The starting design was an antibody Fv that sat against the helices and adjoining loops of an HTH cro/C1-type domain-containing protein from Comamonadaceae. All structures and outcomes described here were computed, and remain unverified by measurement.

Target sequence: MKAAEWIDKVKAARGWETDYKVAKELGITRNAISNFRGGRSQTMDEGTALKVAHALGIEPAGIIIDQVAERSKDEGLRTALHKAAAGLGLYIM

Starting design: VH: QVQLVQSGAEVKKPGASVKVSCKASGYTSTFYLIHWVRQAPGQGLEWMGETHMITSLTTYNEKFKGKATMTRDTSTSTAYMELSSLRSEDTAVYYCTIHDYKRRALVYWGQGTLVTVSS VL: DIVMTQTPLSLSVTPGQPASISCRSSQSLDDPVIGGGVEWYLQKPGQSPKLLIYKVSNRDSGVPDRFSGSGSGTDFTLKISRVEAEDVGVYYCFQGQVGRPTFGQGTKLEIK

The two are predicted to dock like this:
Amino acid sequence: MKAAEWIDKVKAARGWETDYKVAKELGITRNAISNFRGGRSQTMDEGTALKVAHALGIEPAGIIIDQVAERSKDEGLRTALHKAAAGLGLYIM
Amino acid sequence: QVQLVQSGAEVKKPGASVKVSCKASGYTSTFYLIHWVRQAPGQGLEWMGETHMITSLTTYNEKFKGKATMTRDTSTSTAYMELSSLRSEDTAVYYCTIHDYKRRALVYWGQGTLVTVSS
Amino acid sequence: DIVMTQTPLSLSVTPGQPASISCRSSQSLDDPVIGGGVEWYLQKPGQSPKLLIYKVSNRDSGVPDRFSGSGSGTDFTLKISRVEAEDVGVYYCFQGQVGRPTFGQGTKLEIK
Repeated sequence: MKAAEWIDKVKAARGWETDYKVAKELGITRNAISNFRGGRSQTMDEGTALKVAHALGIEPAGIIIDQVAERSKDEGLRTALHKAAAGLGLYIM
Repeated sequence: QVQLVQSGAEVKKPGASVKVSCKASGYTSTFYLIHWVRQAPGQGLEWMGETHMITSLTTYNEKFKGKATMTRDTSTSTAYMELSSLRSEDTAVYYCTIHDYKRRALVYWGQGTLVTVSS
Repeated sequence: DIVMTQTPLSLSVTPGQPASISCRSSQSLDDPVIGGGVEWYLQKPGQSPKLLIYKVSNRDSGVPDRFSGSGSGTDFTLKISRVEAEDVGVYYCFQGQVGRPTFGQGTKLEIK
């Protein structure tokens, strides 16, 4: 999943209605979220992924693996990483 | 083998403060949340807030903002909840509980701390 | 805020008979990526709450197989196939998936 999609899940899960609120609660910059939405950054770094995982109450390794899969150009690697993420409870298509 | 041990019962006068502790032992992951849950006498369970033990990310139920302050000390694996400006309606049992990331549930619970506020 | 509504609020059951507790959420709790997340807790008299069911239908370790959970969307059910004396207490449904985590009102189970 793209970083912006993960931010949308955090908004839904926490009831944080604005990107400003998400940035404040996660302790990340509003510019980082703007970059995710504008496509300038397609994925989160490990620090941001950890904060998103904590806000969602899910295994951090699953989001980190998903973000590596998102950056991968090799379809075999993407499939293997999505399978590993499913083993951690993330069902990403 | 996982245990959450809370500080003992407290009797306080209106206007005082109380700090409840919750020490976790035997939990093998460092990535978990401590939740605080209130139960007034004869009442149901009410979620108060959560603190992440590593990142200190803290989220409060809006009802308890300004009333409760949730902190932690990672070196002792201890979470704290301070209640300020106590009133008689703050009389309750206060539980700490671990949100387990594998089950995504409140798996381990402390024994509860009774806080009684009376004149 | 998500409201979790339990019915009934009180239940009196003859030992060996089945029991069923309904929990309805004010919004759907389905999530195709991270899965559904309704939990059931039992608080026995004088004790802390204890997890029975997580992720709608999974029994926690040590929970007897007479307990089962089911449901999706906004409608969830806890069933006890044969009630025993040790099952007395207050049952809570809970969601921590959407917005502020919320408990249902509780259902008190008593033996006739």

Numbering runs sequentially along each chain; H: and L: mark the binder's heavy and light chains, and unprefixed residues belong to the target. H:Glu50 and H:Thr59 engaged Arg14, H:His52 met His54, and CDR-H3 lay along the loop from Gly57 to Glu59. In the light chain, L:Asp31 paired with Lys9, while L:Val33 and L:Gly99 made backbone hydrogen bonds to Tyr91 and Ala13, respectively.

The first step combined H:p.Leu33Val and H:p.Thr55Asn, at positions that only grazed His54. The pair can be thought of as neutral for predicted binding, and was not kept. The asparagine hydrogen-bonded to His54 while the valine made no lasting contact, so the new bond brought no evident net benefit.

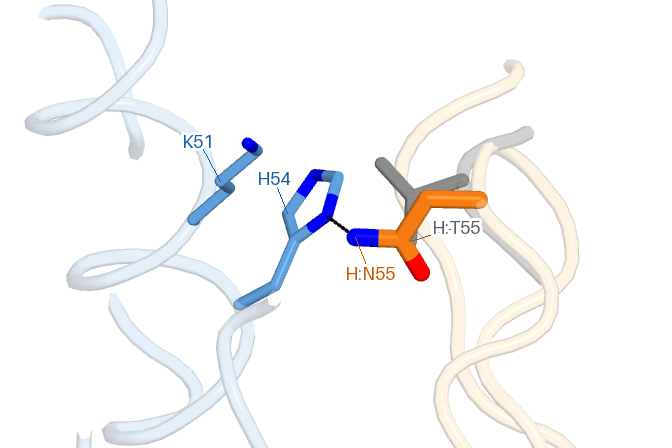
H:p.Thr55Asn beside Lys51 and His54, with the old side chain gray, the new one orange and target residues blue. These views use one predicted model apiece and draw its polar contacts as dashes; the discussion ignores those that don't recur across predictions.

Next came H:p.Leu57Ile and H:p.Tyr101Arg. The leucine had brushed Glu25 and His54, and the tyrosine had rested on Ile58 and Glu59. The result was likely a far poorer binder than the current lead. It could not be placed reliably on the target, and either edit might have been responsible.

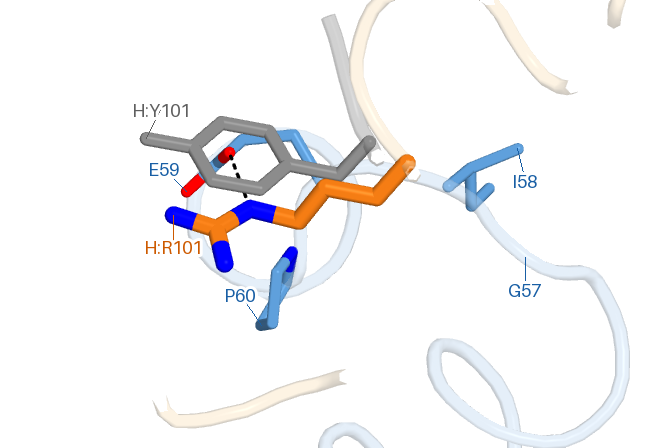
H:p.Tyr101Arg with Gly57, Ile58, Glu59 and Pro60.

H:p.Phe31Leu replaced a ring lying against Leu50 and Pro60, while L:p.Gly99His added a side chain where the backbone bonded to Ala13. Relative to the current lead, the pair was predicted to favor complex formation, and both edits were carried forward. The histidine kept the backbone bond and leaned on Arg14 and Gly15, the leucine only skimmed Leu50, and H:Leu57 reached Leu26. The added light-chain surface may have helped, although neither edit was tested alone.

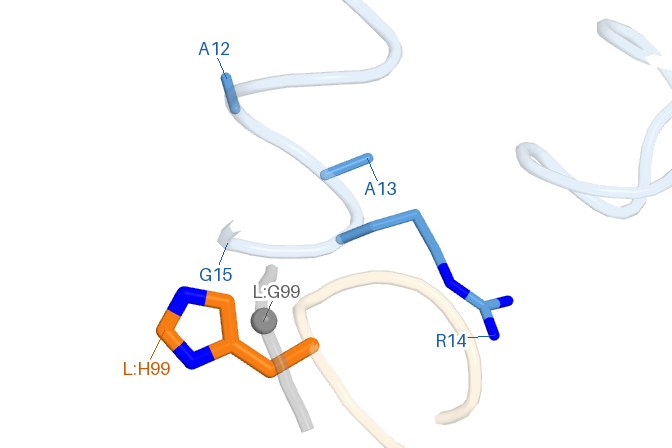
L:p.Gly99His with Ala12, Ala13, Arg14 and Gly15.

The following step joined H:p.Tyr101Arg to L:p.Val33Phe and L:p.Ile34Leu. The tyrosine had spanned Gly57 to Pro60; the valine had touched Met1, Lys9 and Ile92 besides bonding to Tyr91; the isoleucine had met Ile58 and Leu90. With these edits, predicted affinity fell steeply. No dependable binding arrangement emerged, perhaps because heavy- and light-chain contacts were disturbed at once.

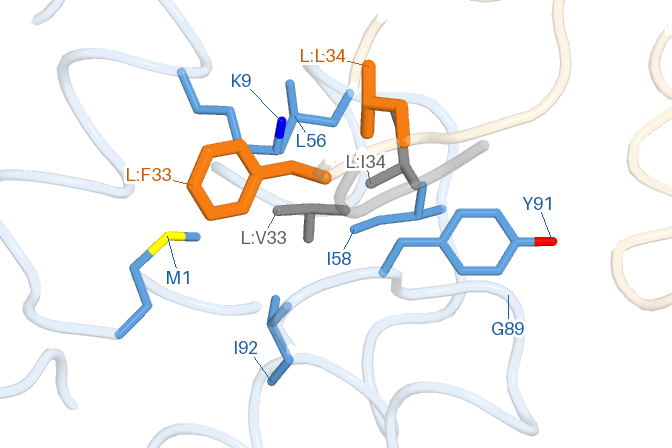
L:p.Val33Phe and L:p.Ile34Leu with Met1, Lys9, Ile58, Tyr91 and Ile92.

L:p.Asp31Trp, made alone, replaced the salt-bridge partner of Lys9. It amounted to a large downgrade in predicted binding. The binder's position became uncertain, plausibly because a bulky, neutral indole cannot offer the lysine a countercharge.

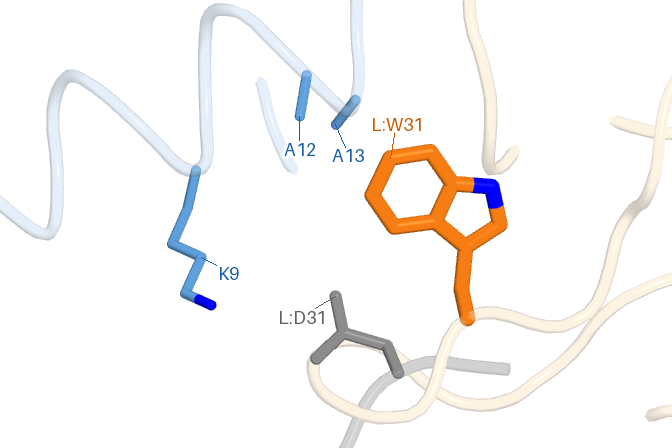
L:p.Asp31Trp with Lys9, Ala12 and Ala13.

H:p.Leu33Ile altered a residue then resting on His54, and L:p.Asp31Arg reversed the charge facing Lys9. This variant was expected to bind far more poorly than the current lead. Its contacts could not be assigned, but repulsion between arginine and lysine was a reasonable suspect.

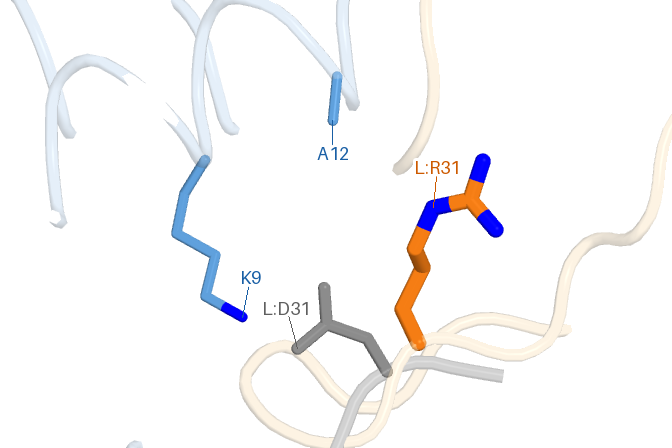
L:p.Asp31Arg with Lys9 and Ala12.

H:p.Tyr101Arg was then made by itself, removing the ring that covered Gly57 through Pro60. In the model it strongly disfavored complex formation. No trustworthy placement was found, suggesting that a flexible, charged chain was a poor substitute for tyrosine's broad face, even with the acidic Glu59 nearby.

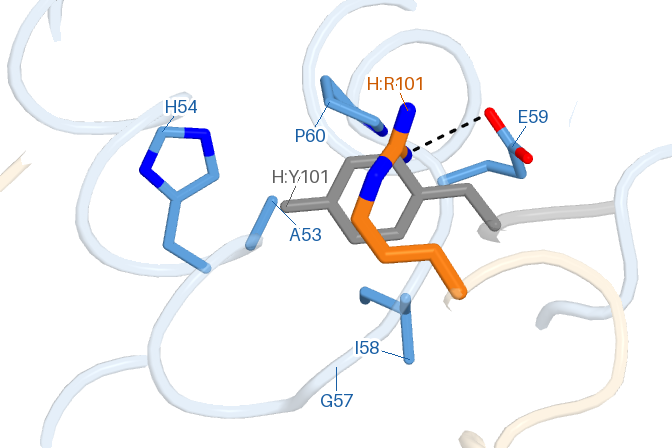
H:p.Tyr101Arg with His54 and the stretch from Gly57 to Pro60.

Another step paired H:p.Arg104Met, at a residue lying against Gly57 and Ile58, with L:p.Asp31Trp opposite Lys9. Computed affinity dropped sharply, and the complex was left ill-defined. The tryptophan had done as much alone, so little could be learned about the methionine.

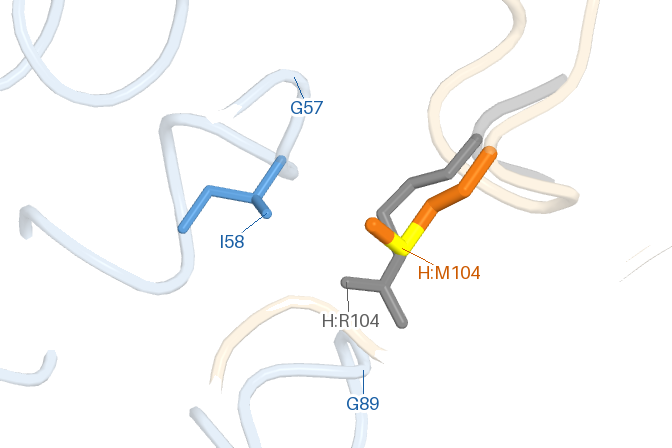
H:p.Arg104Met with Gly57, Ile58 and Gly89.

L:p.Asp31Gln exchanged the acid facing Lys9 for an amide, and L:p.Gly35Trp enlarged a residue that had just reached Tyr91. Together they represented a major setback for predicted binding. The model settled on no clear arrangement; the lost charge, the added bulk or the loss of glycine's flexibility could each have contributed.

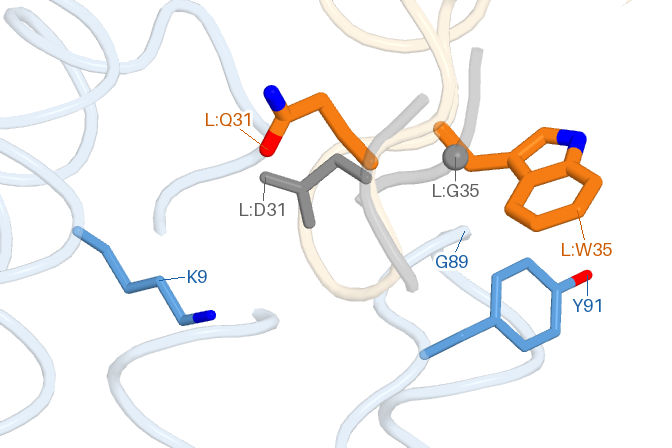
L:p.Gly35Trp and L:p.Asp31Gln with Lys9, Gly89 and Tyr91.

L:p.Asp31Glu lengthened the partner of Lys9 by one methylene. It gave what was likely a far better binder, and became the current lead. The salt bridge persisted, L:Ile34 gained Trp6, and H:Leu57 moved from Leu26 to Arg14 and Trp16, although H:His99 lost its hydrogen bond to Gly57. The longer acid may have preserved the charge pair while letting the rest of the Fv settle more comfortably.

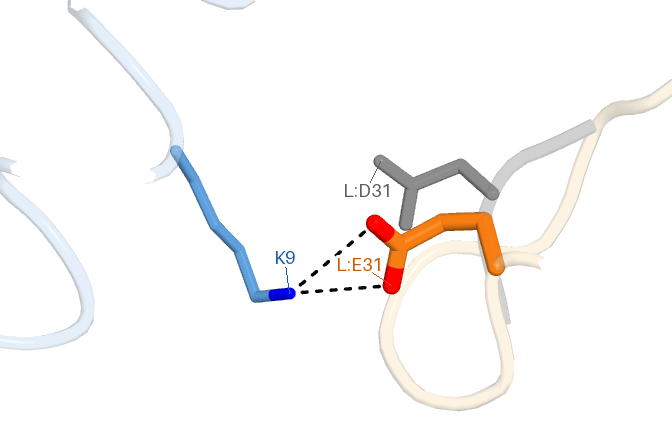
L:p.Asp31Glu with Lys9.

In CDR-H2, H:p.Ile54Leu changed a residue at the edge of His54, and H:p.Leu57Gly removed a side chain lying on Arg14, Trp16 and Glu25. Relative to the current lead, the pair was predicted to disfavor the complex heavily. The new leucine merely brushed Leu50 and the glycine His54, while H:Thr55 and H:Tyr101 both lost hold of His54. Stripping away the side chain at H:57 may have unseated the loop.

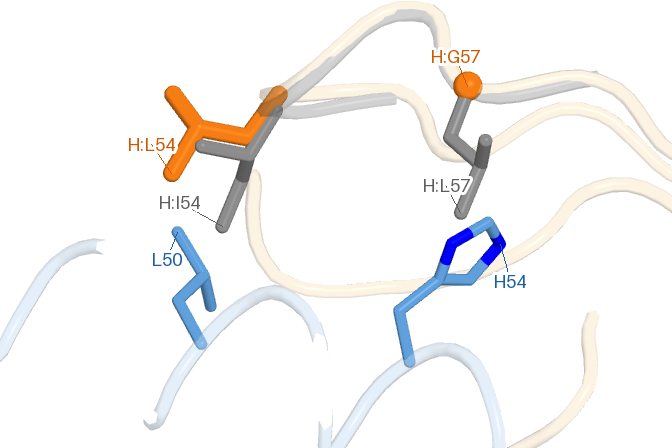
H:p.Leu57Gly and H:p.Ile54Leu with Leu50 and His54, the old binder laid onto the new pose.

H:p.Tyr101Ile replaced a ring that by then hydrogen-bonded to His54 and covered Gly57, Ile58 and Pro60; L:p.Glu31Trp removed the acid paired with Lys9. Predicted affinity declined steeply, and the binder had no reliable position. Both sites had already proved sensitive, so either loss might have sufficed.

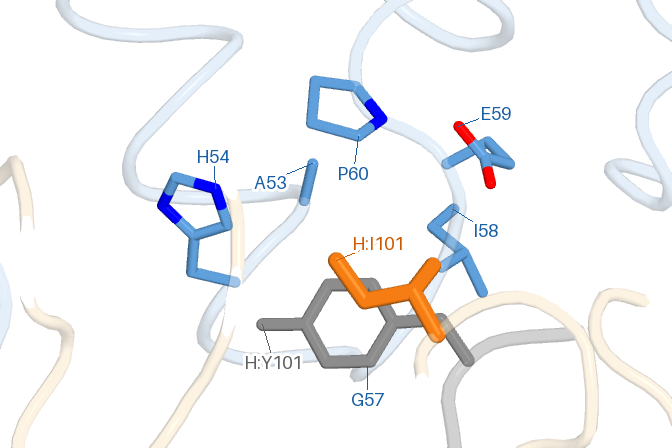
H:p.Tyr101Ile with His54 and the stretch from Gly57 to Pro60.

The next step made H:p.His52Tyr, against His54, and H:p.Thr59Asn, at a hydrogen-bond partner of Arg14. This was a large downgrade in modelled binding. The tyrosine still lay on His54, but the asparagine gave up Arg14 and only skimmed Trp16 and Glu25. H:Leu57 also left Arg14 and Trp16, and H:Lys65 approached the like-charged Lys21. A weaker grip around Arg14 was one plausible cause.

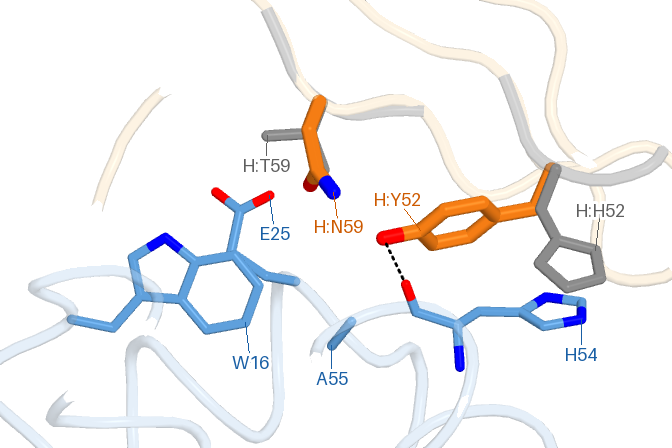
H:p.His52Tyr and H:p.Thr59Asn with Trp16, Glu25 and His54, the old binder laid onto the new pose.

H:p.Leu33Lys, H:p.Tyr101Phe and L:p.Gln97Leu followed together. The leucine had lightly touched Arg14 and Gly57, the tyrosine had bonded to His54, and the glutamine had grazed Ala13. The product was likely a much poorer binder than the current lead. The lysine bonded to the His54 backbone and the new leucine stayed peripheral, while the phenylalanine lay on Ile58 through Pro60 without holding His54. The missing hydroxyl, or a positive charge placed near Arg14, may have outweighed the new bond.

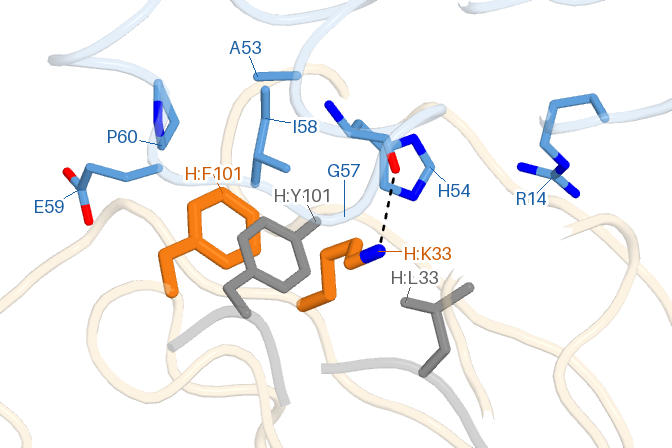
H:p.Tyr101Phe and H:p.Leu33Lys with Arg14, His54 and Gly57 through Pro60.

H:p.His99Tyr, made alone, enlarged a residue in faint contact with Gly57. In the prediction, it strongly disfavored complex formation. The tyrosine lay against Gly57 and bonded to its backbone, but the binder shifted: H:Glu50 abandoned its Arg14 salt bridge for His54, from which H:His52 and H:Thr55 withdrew. In this setting, the larger ring apparently gained its contact at the expense of others.

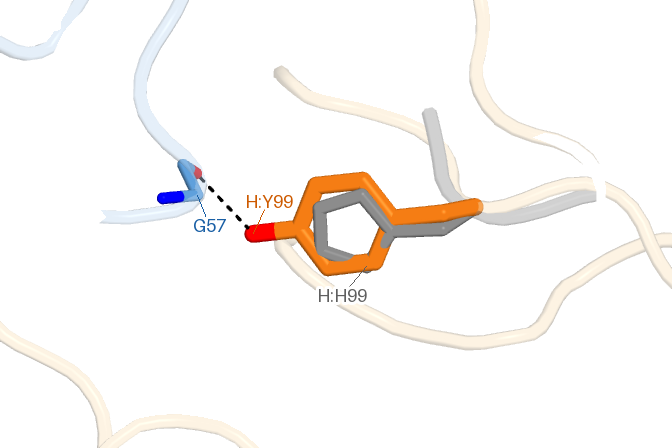
H:p.His99Tyr with Gly57, the old binder laid onto the new pose.

H:p.Tyr101Arg, again replacing the ring between His54 and Pro60, was combined with L:p.Val98Pro at the fringe of Ala12 and Ala13. Expected affinity fell a long way. The arginine formed a salt bridge with Glu59 and the proline met Ala13 and Leu56, but the binder moved and H:Leu57 lost Arg14 and Trp16. The charge pair seemingly could not replace the tyrosine's wider coverage.

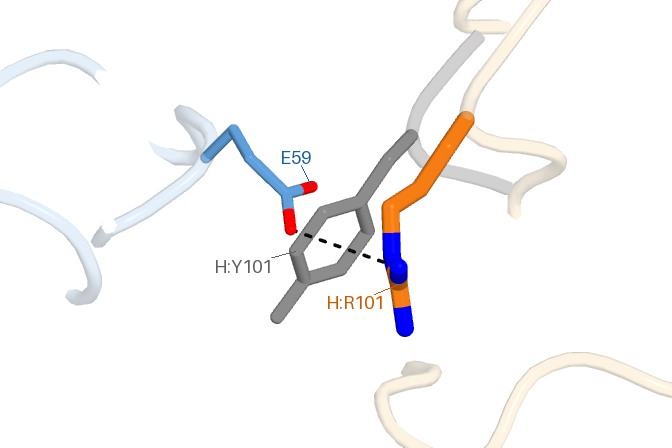
H:p.Tyr101Arg with Glu59, the old binder laid onto the new pose.

H:p.Leu33Ile, at a residue just reaching Arg14 and Gly57, came with L:p.Gly36Ile, at one with no persistent target contact. The pair was an upgrade to predicted binding and was retained. H:Ile33 only brushed His54 and Gly57, and L:Ile36 stayed clear of the target. H:His99 regained its bond to Gly57 and H:Ile54 met His54, while some other contacts lapsed, including that of H:Leu57 with Arg14. The benefit was probably indirect, perhaps arising from loop shape.

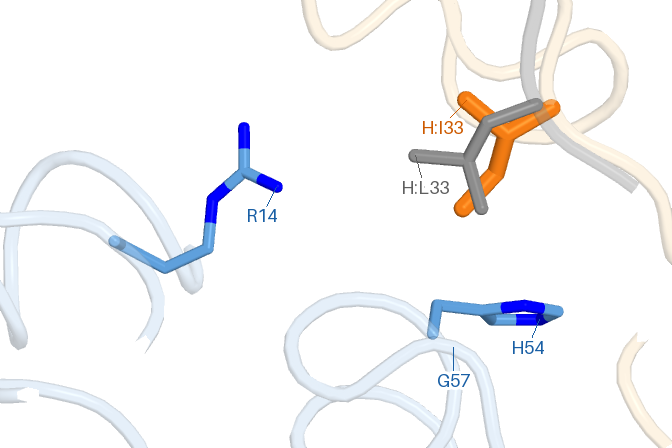
H:p.Leu33Ile with Arg14, His54 and Gly57.

H:p.Thr55Ala shortened a residue resting on His54, H:p.His99Tyr replaced the partner of the Gly57 backbone, and L:p.Arg100Pro changed a residue without steady target contact. The result was likely a better binder than the current lead, and all three edits were kept. The alanine still touched His54, the tyrosine preserved the Gly57 bond, and the proline stayed off the target. H:His52 traded a bond to the His54 backbone for close contact with that residue, and H:Glu50 held Arg14. The accompanying or inherited edits may have accommodated a tyrosine that had been harmful alone, though the contacts did not show how.

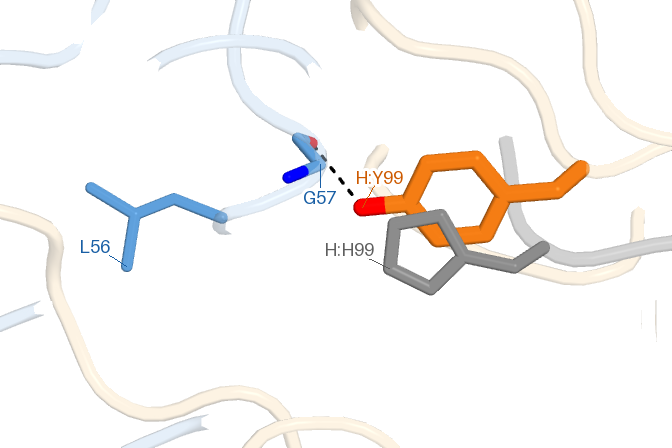
H:p.His99Tyr with Leu56 and Gly57.

That last design was the best overall, with a confidently modelled interface and far better predicted binding than the start. It carried H:p.Phe31Leu, H:p.Leu33Ile, H:p.Thr55Ala, H:p.His99Tyr, L:p.Asp31Glu, L:p.Gly36Ile, L:p.Gly99His and L:p.Arg100Pro.

Final design: VH: QVQLVQSGAEVKKPGASVKVSCKASGYTSTLYIIHWVRQAPGQGLEWMGETHMIASLTTYNEKFKGKATMTRDTSTSTAYMELSSLRSEDTAVYYCTIYDYKRRALVYWGQGTLVTVSS VL: DIVMTQTPLSLSVTPGQPASISCRSSQSLDEPVIGIGVEWYLQKPGQSPKLLIYKVSNRDSGVPDRFSGSGSGTDFTLKISRVEAEDVGVYYCFQGQVHPPTFGQGTKLEIK

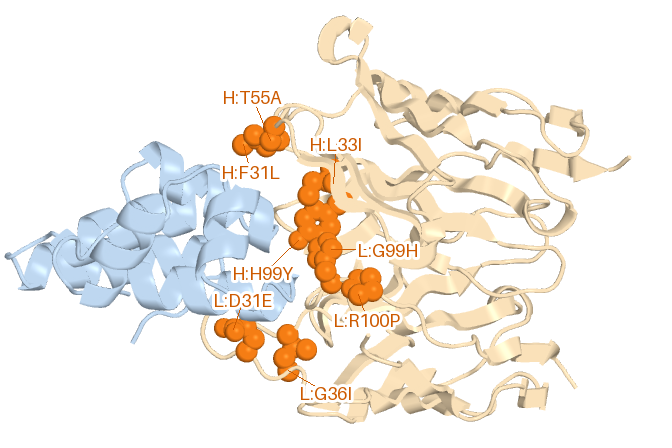
The whole final complex, with the target pale blue, the binder pale orange and side chains that differ from the start as orange spheres.

The predictions most clearly favored an acid at L:31 facing Lys9, preferably glutamate, and a tyrosine at H:101, whose ring covered Gly57 through Pro60 and which could hydrogen-bond to His54. The favored designs also held Arg14 with an acid at H:50, a threonine at H:59 and a histidine at L:99, whose backbone bonded to Ala13. They placed H:His52 and a small H:55 side chain against His54, and kept the aliphatic L:Val33 and L:Ile34 against Met1 and Ile58, although these positions were never varied singly. Tyrosine at H:99 suited Gly57 only in company with other edits. The predictions argued against neutral or basic residues opposite Lys9, against replacing H:Tyr101, and against new bonds gained at the cost of the contacts around Arg14 and His54.